Substitutions in a nanobody against a Lentzea HIT family protein

The target is a histidine triad (HIT) family protein from Lentzea: MPTTQTCTFCSIAAGEVPAQVVHEWPDAIAIIPPNAVTAGGGHVLVLPRCHVATATEDPTVTGTVAVRAAQLANALGWEHLNMIDNVGADASQTVFHYHRHMVRRRAGDRIQLPWPQEN

The binder is a nanobody (VHH) with this starting sequence: ELQLVESGGGLVQAGGSLTVSCAASGFTSSLNYMGWSRQAPGKERELVAAISAEGTTRYADTVKGRFTISRDNAKNTLYLQMNSLKPEDTAMYYCAATIIRERGGDLSFDAYWGQGTQVTVSG

In silico complex, binder last:
């Protein structure tokens, strides 16, 4: 069938397939992935409803996602977090519908950043 | 891989009730979000209800209070109990599952669909 209908993030943003939705905006959606590193929803993805493959394809869309992610962090009371865009396969992007990771941080959580420090 | 087969559709009068079910087969080792989507003639497919592996549910506003989603994880079966059915509920009902995988600091989402089961509400 049509390859455009195989973009799962497009289908999630269109309300066609199930996902755990945190918040919706006219231009973006926030969802909770399965979270092996945190319990209670410490990992959120924010993605535009329109399909752009990467954070660099349409900077205006990226700006919108940044605004929504920041608004969400404040609403959730996440005082310490990483916001991460993976751009391209060599930067660990595996789904080519732009999505921004929001990862809540706490002292001692041992969550690895994309560039490990030591050990 | 994961296969989804719906059953239980049929013709029912307005105000009636119907349960549709979805049997999942194949092997999965990752967390699944499951749900029911529907597509009426001439309309786009819409998510009706969703349930996480932990049992957290979500419903479209148009069905809240009338539809109940549930899953039996031991049988890998998803159910949708539809009460107080209206002609507007007439649609092909599709079982859907979304598997989310982590891969090297990113997430992969794979969606699976069943063939659908027709629900027709008359009167």
């Amino acid at each position: 069938m049509p390859t455009t209908q195989t973009c799962t993030f497009c289908s999630i943003a269109a309300g066609e397939v199930p996902a755990q939705v945190v918040h919706e905006w006219p231009d973006a959606i926030a969802i909770i992935p399965p979270n092996a590193v945190t319990a209670g929803g410490g990992h959120v993805l924010v993605l535009p409803r329109c399909h752009v493959a990467t954070a660099t394809e349409d900077p205006t869309v990226t700006g919108t996602v940044a605004v929504r992610a920041a608004q969400l962090a404040n609403a959730l009371g996440w005082e310490h977090l990483n916001m991460i865009d993976n751009v391209g396969a060599d930067a660990s992007q595996t789904v080519f519908h732009y999505h921004r990771h929001m990862v809540r941080r706490r002292a001692g959580d041992r969550i690895q950043l994309p560039w490990p420090q030591e050990n | 891989e994961l296969q989804l087969v719906e059953s239980g559709g049929g013709l029912v009068q307005a105000g009636g009730s119907l349960t549709v079910s979805c049997a999942a087969s194949g092997f999965t080792s990752s967390l699944n979000y499951m749900g029911w989507s529907r597509q009426a003639p001439g309309k786009e497919r819409e998510l009706v209800a969703a349930i996480s592996a932990e049992g957290t549910t979500r419903y479209a506003d148009t069905v809240k209070g009338r539809f109940t989603i549930s899953r039996d994880n031991a049988k890998n079966t998803l159910y949708l109990q539809m009460n107080s059915l209206k002609p507007e509920d007439t649609a092909m009902y599709y079982c859907a599952a979304t598997i989310i995988r982590e891969r090297g600091g990113d997430l992969s989402f794979d969606a699976y669909w069943g063939q659908g089961t027709q629900v027709t509400v008359s009167g």

The site consists mostly of target loops: G15 to V21, P33 to V37, and a region containing N86, S92 to V95 and H99. Helical residues T8, F9 and I12 and strand residues I31, H43, L45 and H101 complete it. Both chains are numbered sequentially, without an antibody numbering scheme. All structures and binding effects described here come from computation, and none has been measured.

In the starting design, the binder's CDR3 reaches across much of this surface, while its CDR1, CDR2 and framework gather around the target loop containing P18. Each step applies substitutions to the parent sequence, meaning the best design so far, and is compared with it.

Step 1 makes I100W and E102Y in CDR3, and predicted affinity decreases. In the parent, binder I100 rests on target P33 and P34, while binder E102 only grazes target A36 and H43. Both replacements are large aromatics that may be hard to accommodate in this loop as it stands. The variant cannot be placed reliably on the target, so that explanation is tentative.

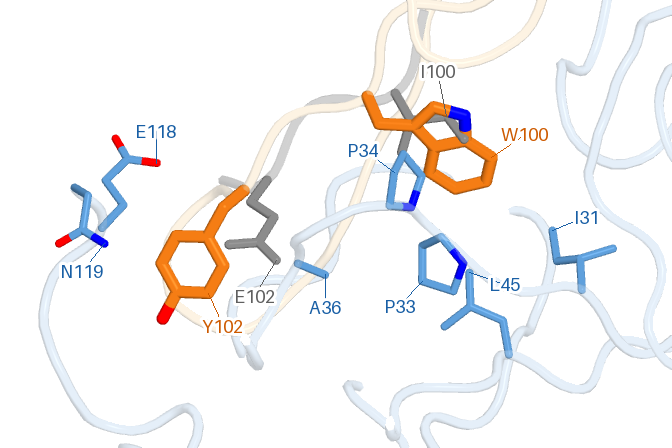
I100W and E102Y are shown with target I31, P33, P34, A36 and L45, with old side chains in gray, new ones in orange and target residues in blue. Only one of the repeated predictions is pictured each time, with dashes for its possible hydrogen bonds; the description keeps to bonds found in a majority of the models.

Step 2 combines I100L, L107Q, S108H and F109Q. Predicted affinity is lower. Binder F109 normally lies against target T8, F9, I12, I31 and L45, and binder L107 against target P33 and L45. Polar glutamines are plausibly a poor match for this largely hydrophobic patch, although the variant has no dependable pose and no single substitution can be blamed.

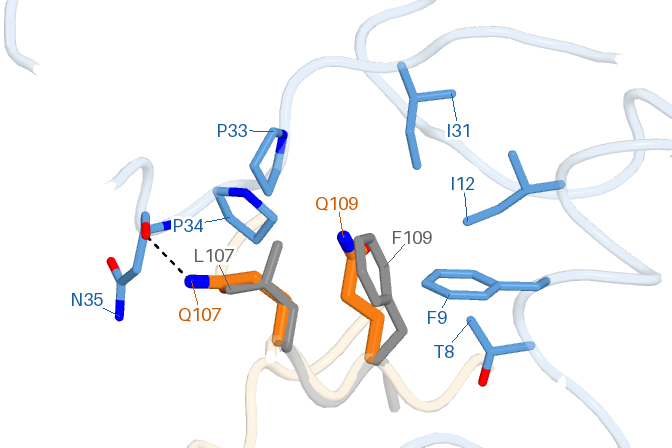
F109Q and L107Q are shown with target T8, F9, I12, I31 and P33.

Step 3 tries T98V with I100Y, which lowers predicted affinity. Binder T98 hydrogen bonds to the backbone of target P18, something a valine side chain cannot do. Tyrosine also adds bulk where binder I100 meets target P33 and P34. The modelled complex is too uncertain to show which change matters.

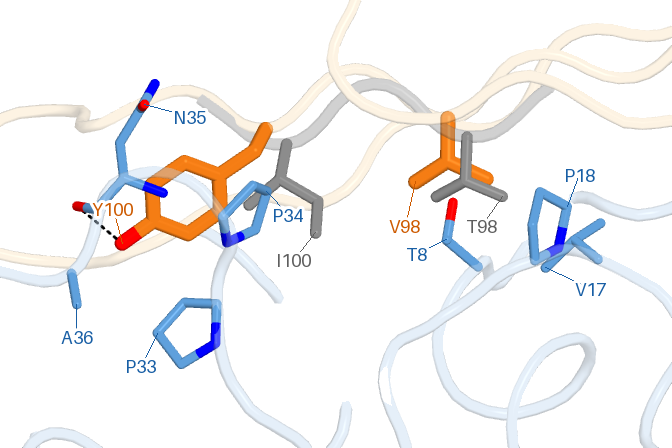
I100Y and T98V appear with target V17, P18, P33 and P34.

With S108D and A111V in step 4, predicted affinity decreases. Both original residues make only light contact, binder S108 with target T94 and V95, and binder A111 with target T8 and V17. These contacts do not explain the loss, and the variant yields no trustworthy structure.

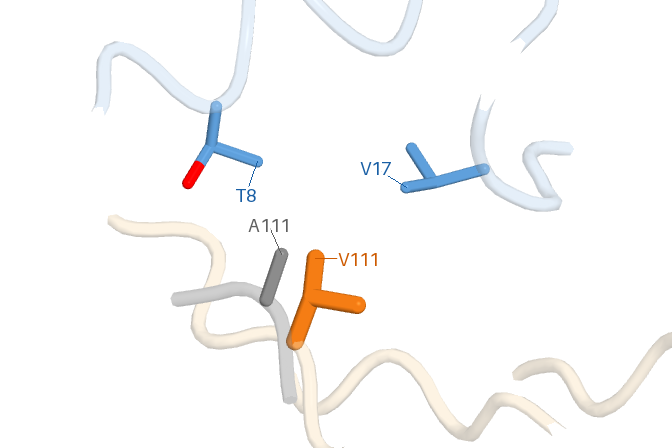
A111V is shown beside target T8 and V17.

Step 5 introduces G105Q and D106Y, and predicted affinity is lower, leaving the starting design as the parent sequence. Binder D106 hydrogen bonds to target T94, H99 and H101 and to the backbone of T94 and V95, while the backbone of binder G105 bonds to target N86. A flexible glycine followed by a small carboxylate seems well suited to this polar region. Larger residues probably disrupt the fit, though their placement is unresolved.

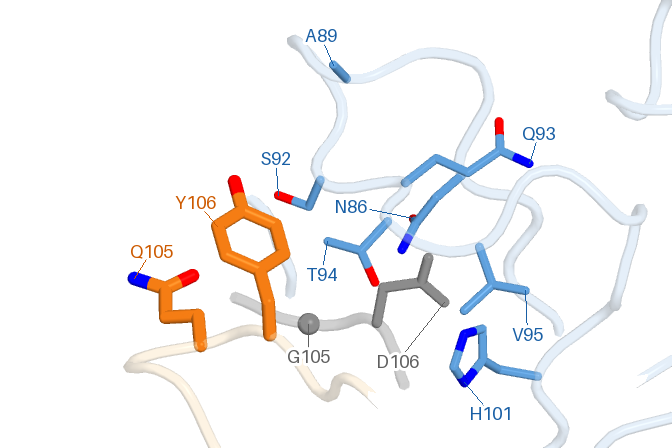
D106Y and G105Q are laid onto the parent's pose, with target N86, Q93, T94, V95 and H101.

Step 6 makes Y33F, E102Y, L107V and F109P. Predicted affinity increases, and this variant becomes the parent sequence. The clearest new contacts come from binder Y102, which lies against target P33, P34, A36, V37 and H43 and hydrogen bonds to H43 and the P34 backbone. Binder F33 stays on target P18, A19 and Q20, but loses the tyrosine's contact with P34 and its bond to the I32 backbone.

Binder V107 and P109 preserve the backbone hydrogen bonds to target T94 and T8, respectively. The valine touches target L45 and H101, and the proline touches target T8, F9 and V95 while releasing I12, I31 and L45. Binder D106 trades its bonds to target T94 and V95 for one to N86. The gain belongs to the whole combination, especially since E102Y is also part of the decrease in step 1.

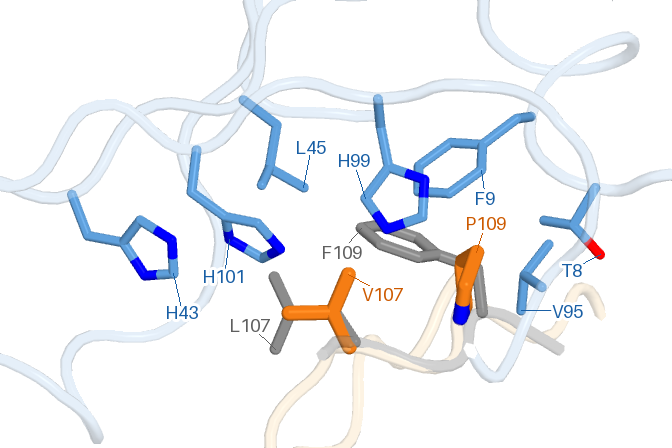
L107V and F109P are shown with target T8, F9, L45, V95 and H101.

In step 7, D106A and A111S give a much lower predicted affinity. Alanine cannot make the hydrogen bonds that link binder D106 to target N86, H99 and H101, and serine adds polarity where binder A111 touches target V17. No reliable pose emerges. Loss of the aspartate is the likelier cause, in agreement with step 5, but neither step changes it alone.

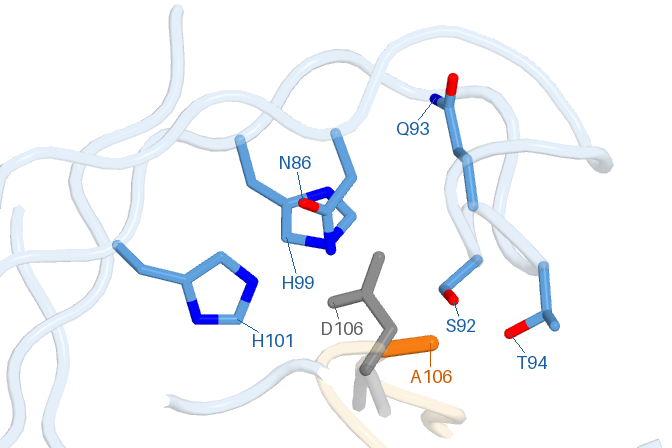
D106A is shown among target N86, T94, H99 and H101.

Step 8 makes the single CDR1 substitution G35D, and predicted affinity decreases sharply. Binder G35 only brushes target P18, but a glycine with little contact may still have no room for a side chain. Aspartate probably forces bulk and charge into a tight, nonpolar space, although the variant's own geometry is uncertain.

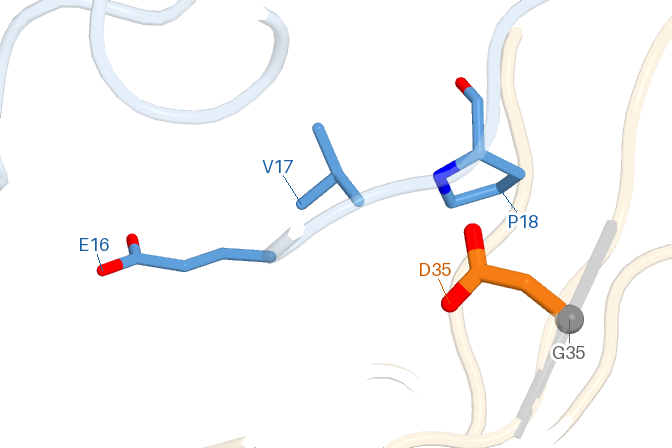
G35D is laid onto the parent's pose beside target E16, V17 and P18.

Step 9 combines F33L, T98A, Y102N and R103K. Predicted affinity is essentially unchanged, so the parent sequence stays. Binder L33 keeps target P18 and A19 but loses Q20, and binder A98 touches target V17 instead of bonding to P18. Binder N102 replaces the tyrosine's broad contact with a hydrogen bond to the target N35 backbone. Meanwhile, binder K103 settles against target T94, and binder A111 shifts from target V17 to T8, gaining a backbone hydrogen bond. These gains and losses may cancel.

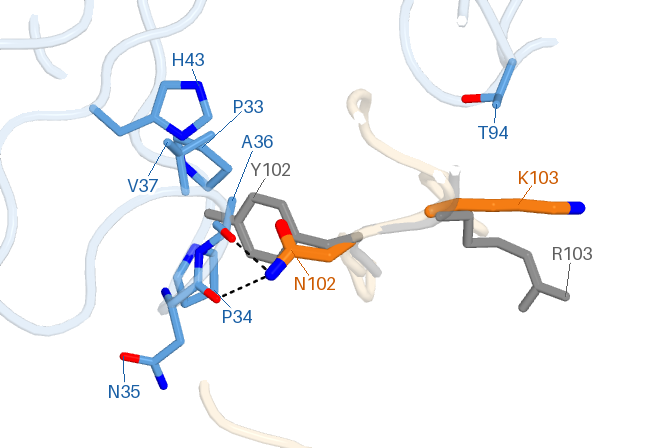
Y102N and R103K appear with target P34, N35, A36, H43 and T94.

Step 10 pairs F33L with P109L, and predicted affinity is far lower. In the parent, binder F33 covers target P18 to Q20 and binder P109 sits on target T8, F9 and V95. The variant's contacts cannot be assigned. Because F33L is tolerated in step 9, suspicion falls on P109L: the rigid proline may hold this version of CDR3 in a shape that leucine cannot maintain.

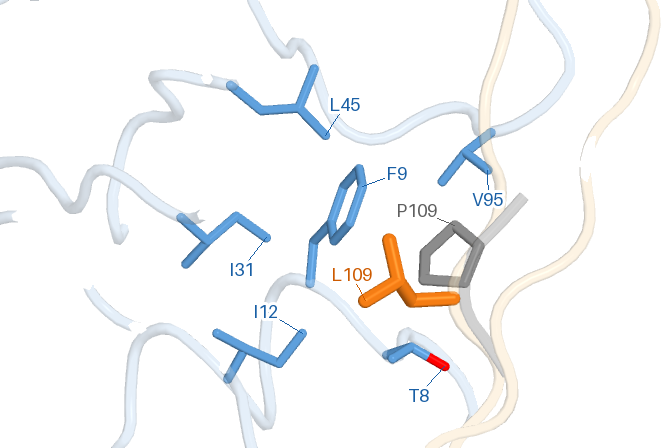
P109L is shown with target T8, F9, I12, I31, L45 and V95.

Step 11 makes I100W and S108D. Predicted affinity is higher, and both are carried forward. Binder W100 retains the contacts with target P33 and P34 and extends to F9, I31 and L45, a hydrophobic surface that suits its broad ring. Binder D108, like the serine before it, hardly reaches target T94 and V95. Elsewhere, binder F33 gains contact with target P34, binder Y102 loses some packing, and binder E44 no longer lies near the like charge of target E16.

Each of these substitutions is part of a decrease on the starting sequence, in steps 1 and 4. There, binder F109 occupies target F9, I31 and L45. A reasonable inference is that F109P makes room for tryptophan to reach the same patch from position 100. A substitution can therefore be worth revisiting once its neighbours change.

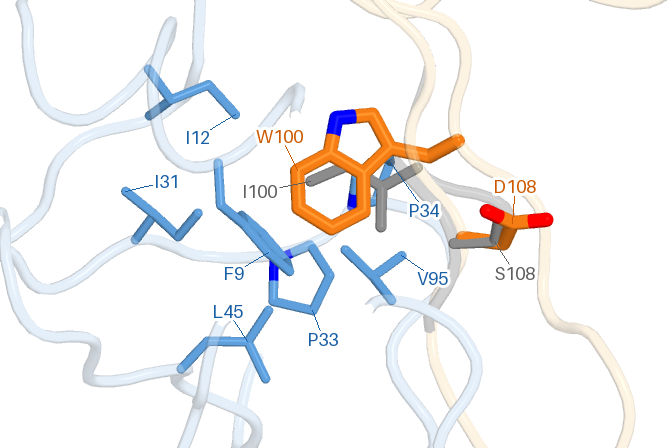
I100W and S108D are shown with target F9, I31, P33, P34, L45 and V95.

R58Y and T98V, in step 12, leave predicted affinity about the same and are not kept. In CDR2, binder R58 touches target V21, whereas the tyrosine finds no lasting partner. Binder V98 holds on to target V17 but gives up the threonine's packing and hydrogen bond at P18. The lost contacts appear dispensable in this setting.

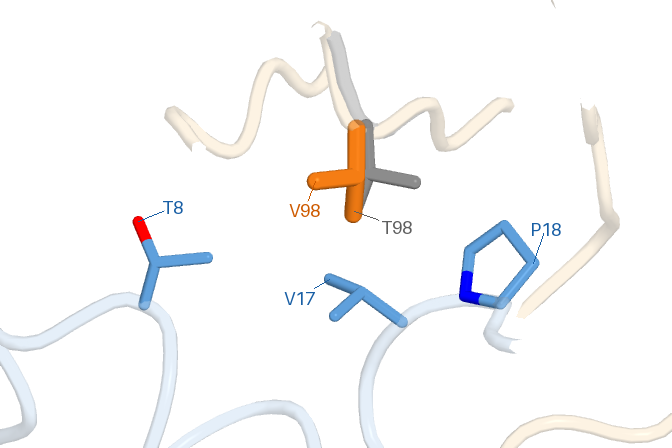
T98V is shown with target T8, V17 and P18.

Step 13 introduces F33R and A50V, and predicted affinity decreases. Binder R33 still lies along target P18, A19 and Q20 and adds a hydrogen bond to Q20, and binder V50 meets target P18 more fully than alanine does. However, binder positions 32 and 33 both lose target P34, and binder T98 loses its packing against target V17 and P18. The new contacts apparently do not repay these losses or the cost of placing a charge near the prolines.

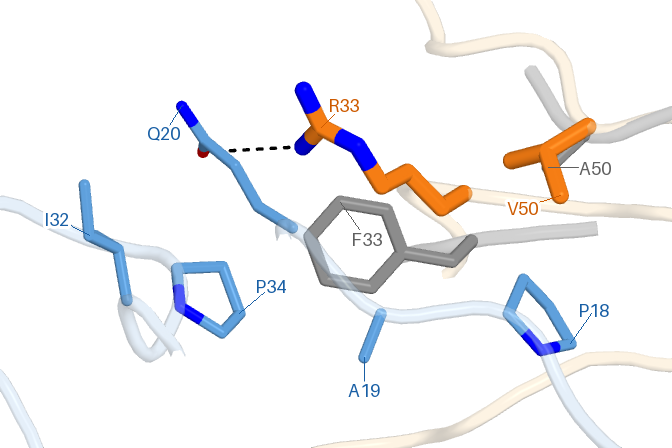
F33R and A50V appear with target P18, A19, Q20 and P34.

Step 14 makes T98V and D108E. Predicted affinity increases, giving a new parent sequence. Binder V98 again touches target V17 without the hydrogen bond to P18. Binder E108, longer than aspartate by a methylene group, now rests against target V95. Since T98V accompanies no gain in steps 3 and 12, the glutamate's reach is the more likely contributor, though it is not tested alone.

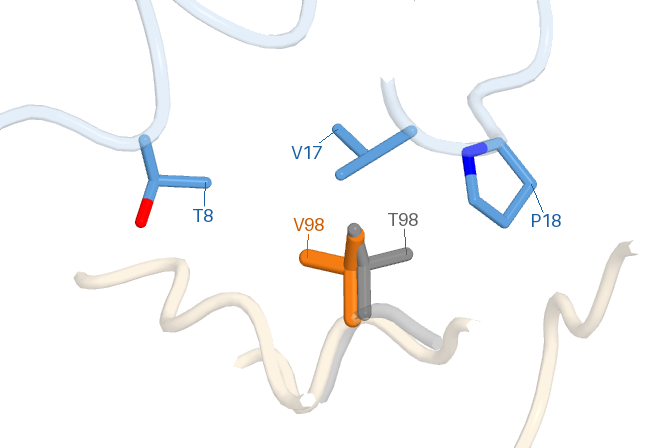
T98V is drawn beside target T8, V17 and P18.

Step 15 tries N32D and R58N, with no appreciable change in predicted affinity, and the parent sequence is retained. Binder D32 contacts target P34 just as the similarly shaped asparagine does. Binder R58 now only skims target A19 and V21, so little is lost when N58 makes no stable contact.

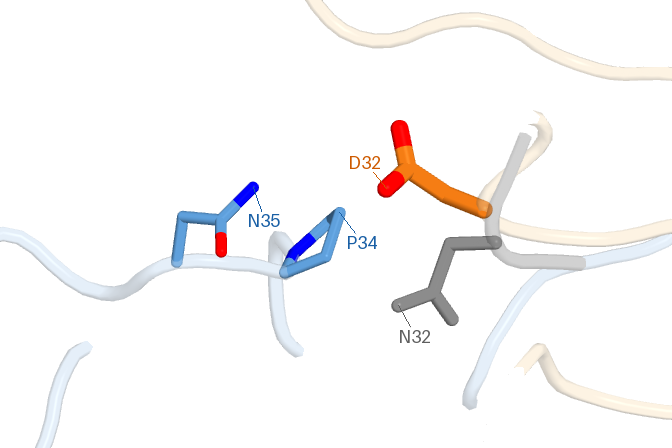
N32D is shown with target P34 and N35.

In step 16, L31I in the binder's CDR1 gives a higher predicted affinity and is kept. Neither the leucine nor the isoleucine touches the target consistently, so contacts do not explain the gain. An effect on the shape of CDR1 is possible.

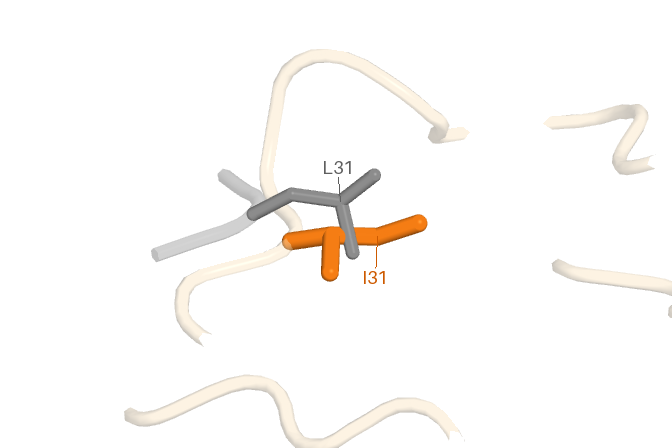
Binder L31I is shown with no target residue close enough to be drawn.

The best design overall carries L31I, Y33F, T98V, I100W, E102Y, L107V, S108E and F109P. Its predicted affinity is much higher than that of the starting design, and its interface is modelled with confidence.

Its sequence is: ELQLVESGGGLVQAGGSLTVSCAASGFTSSINFMGWSRQAPGKERELVAAISAEGTTRYADTVKGRFTISRDNAKNTLYLQMNSLKPEDTAMYYCAAVIWRYRGGDVEPDAYWGQGTQVTVSG

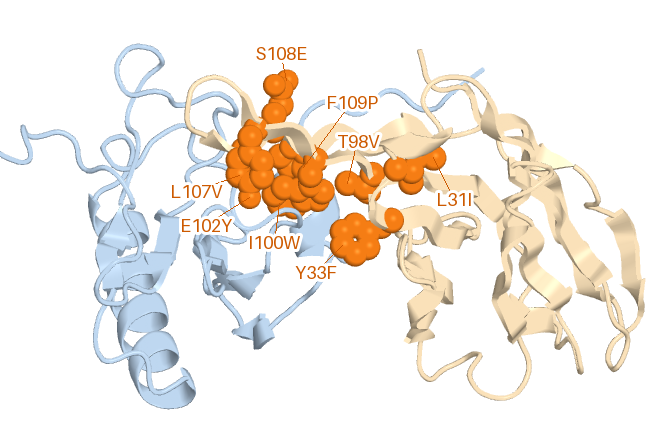
The final complex shows the target in pale blue and the binder in pale orange, with side chains that differ from the start as orange spheres.

Against this target, the predictions favor a large aromatic side chain on the hydrophobic patch of F9, I31 and L45, best supplied here by binder W100 together with a compact P109. They also favor keeping binder D106 for its hydrogen bonds to target N86, H99 and H101. Backbone hydrogen bonds secure the rest of CDR3, from binder G104 to target S92, binder V107 to target T94, and binder P109 and A111 to target T8.

Around target P18 and P34, the preferred design uses nonpolar F33 and small V98, with binder Y102 bonding to the backbone of target P34 and N35. Binder E108 reaches target V95, and framework residues S37, R45, L47 and W113 hold the target's G15 to P18 stretch. Isoleucine is preferred to leucine at binder position 31, while positions 32 and 58 appear tolerant. The predictions argue against aspartate at binder position 35 and, on evidence from combined substitutions, against replacing D106, putting arginine at 33, using glutamines at 107 and 109, or exchanging P109 for leucine.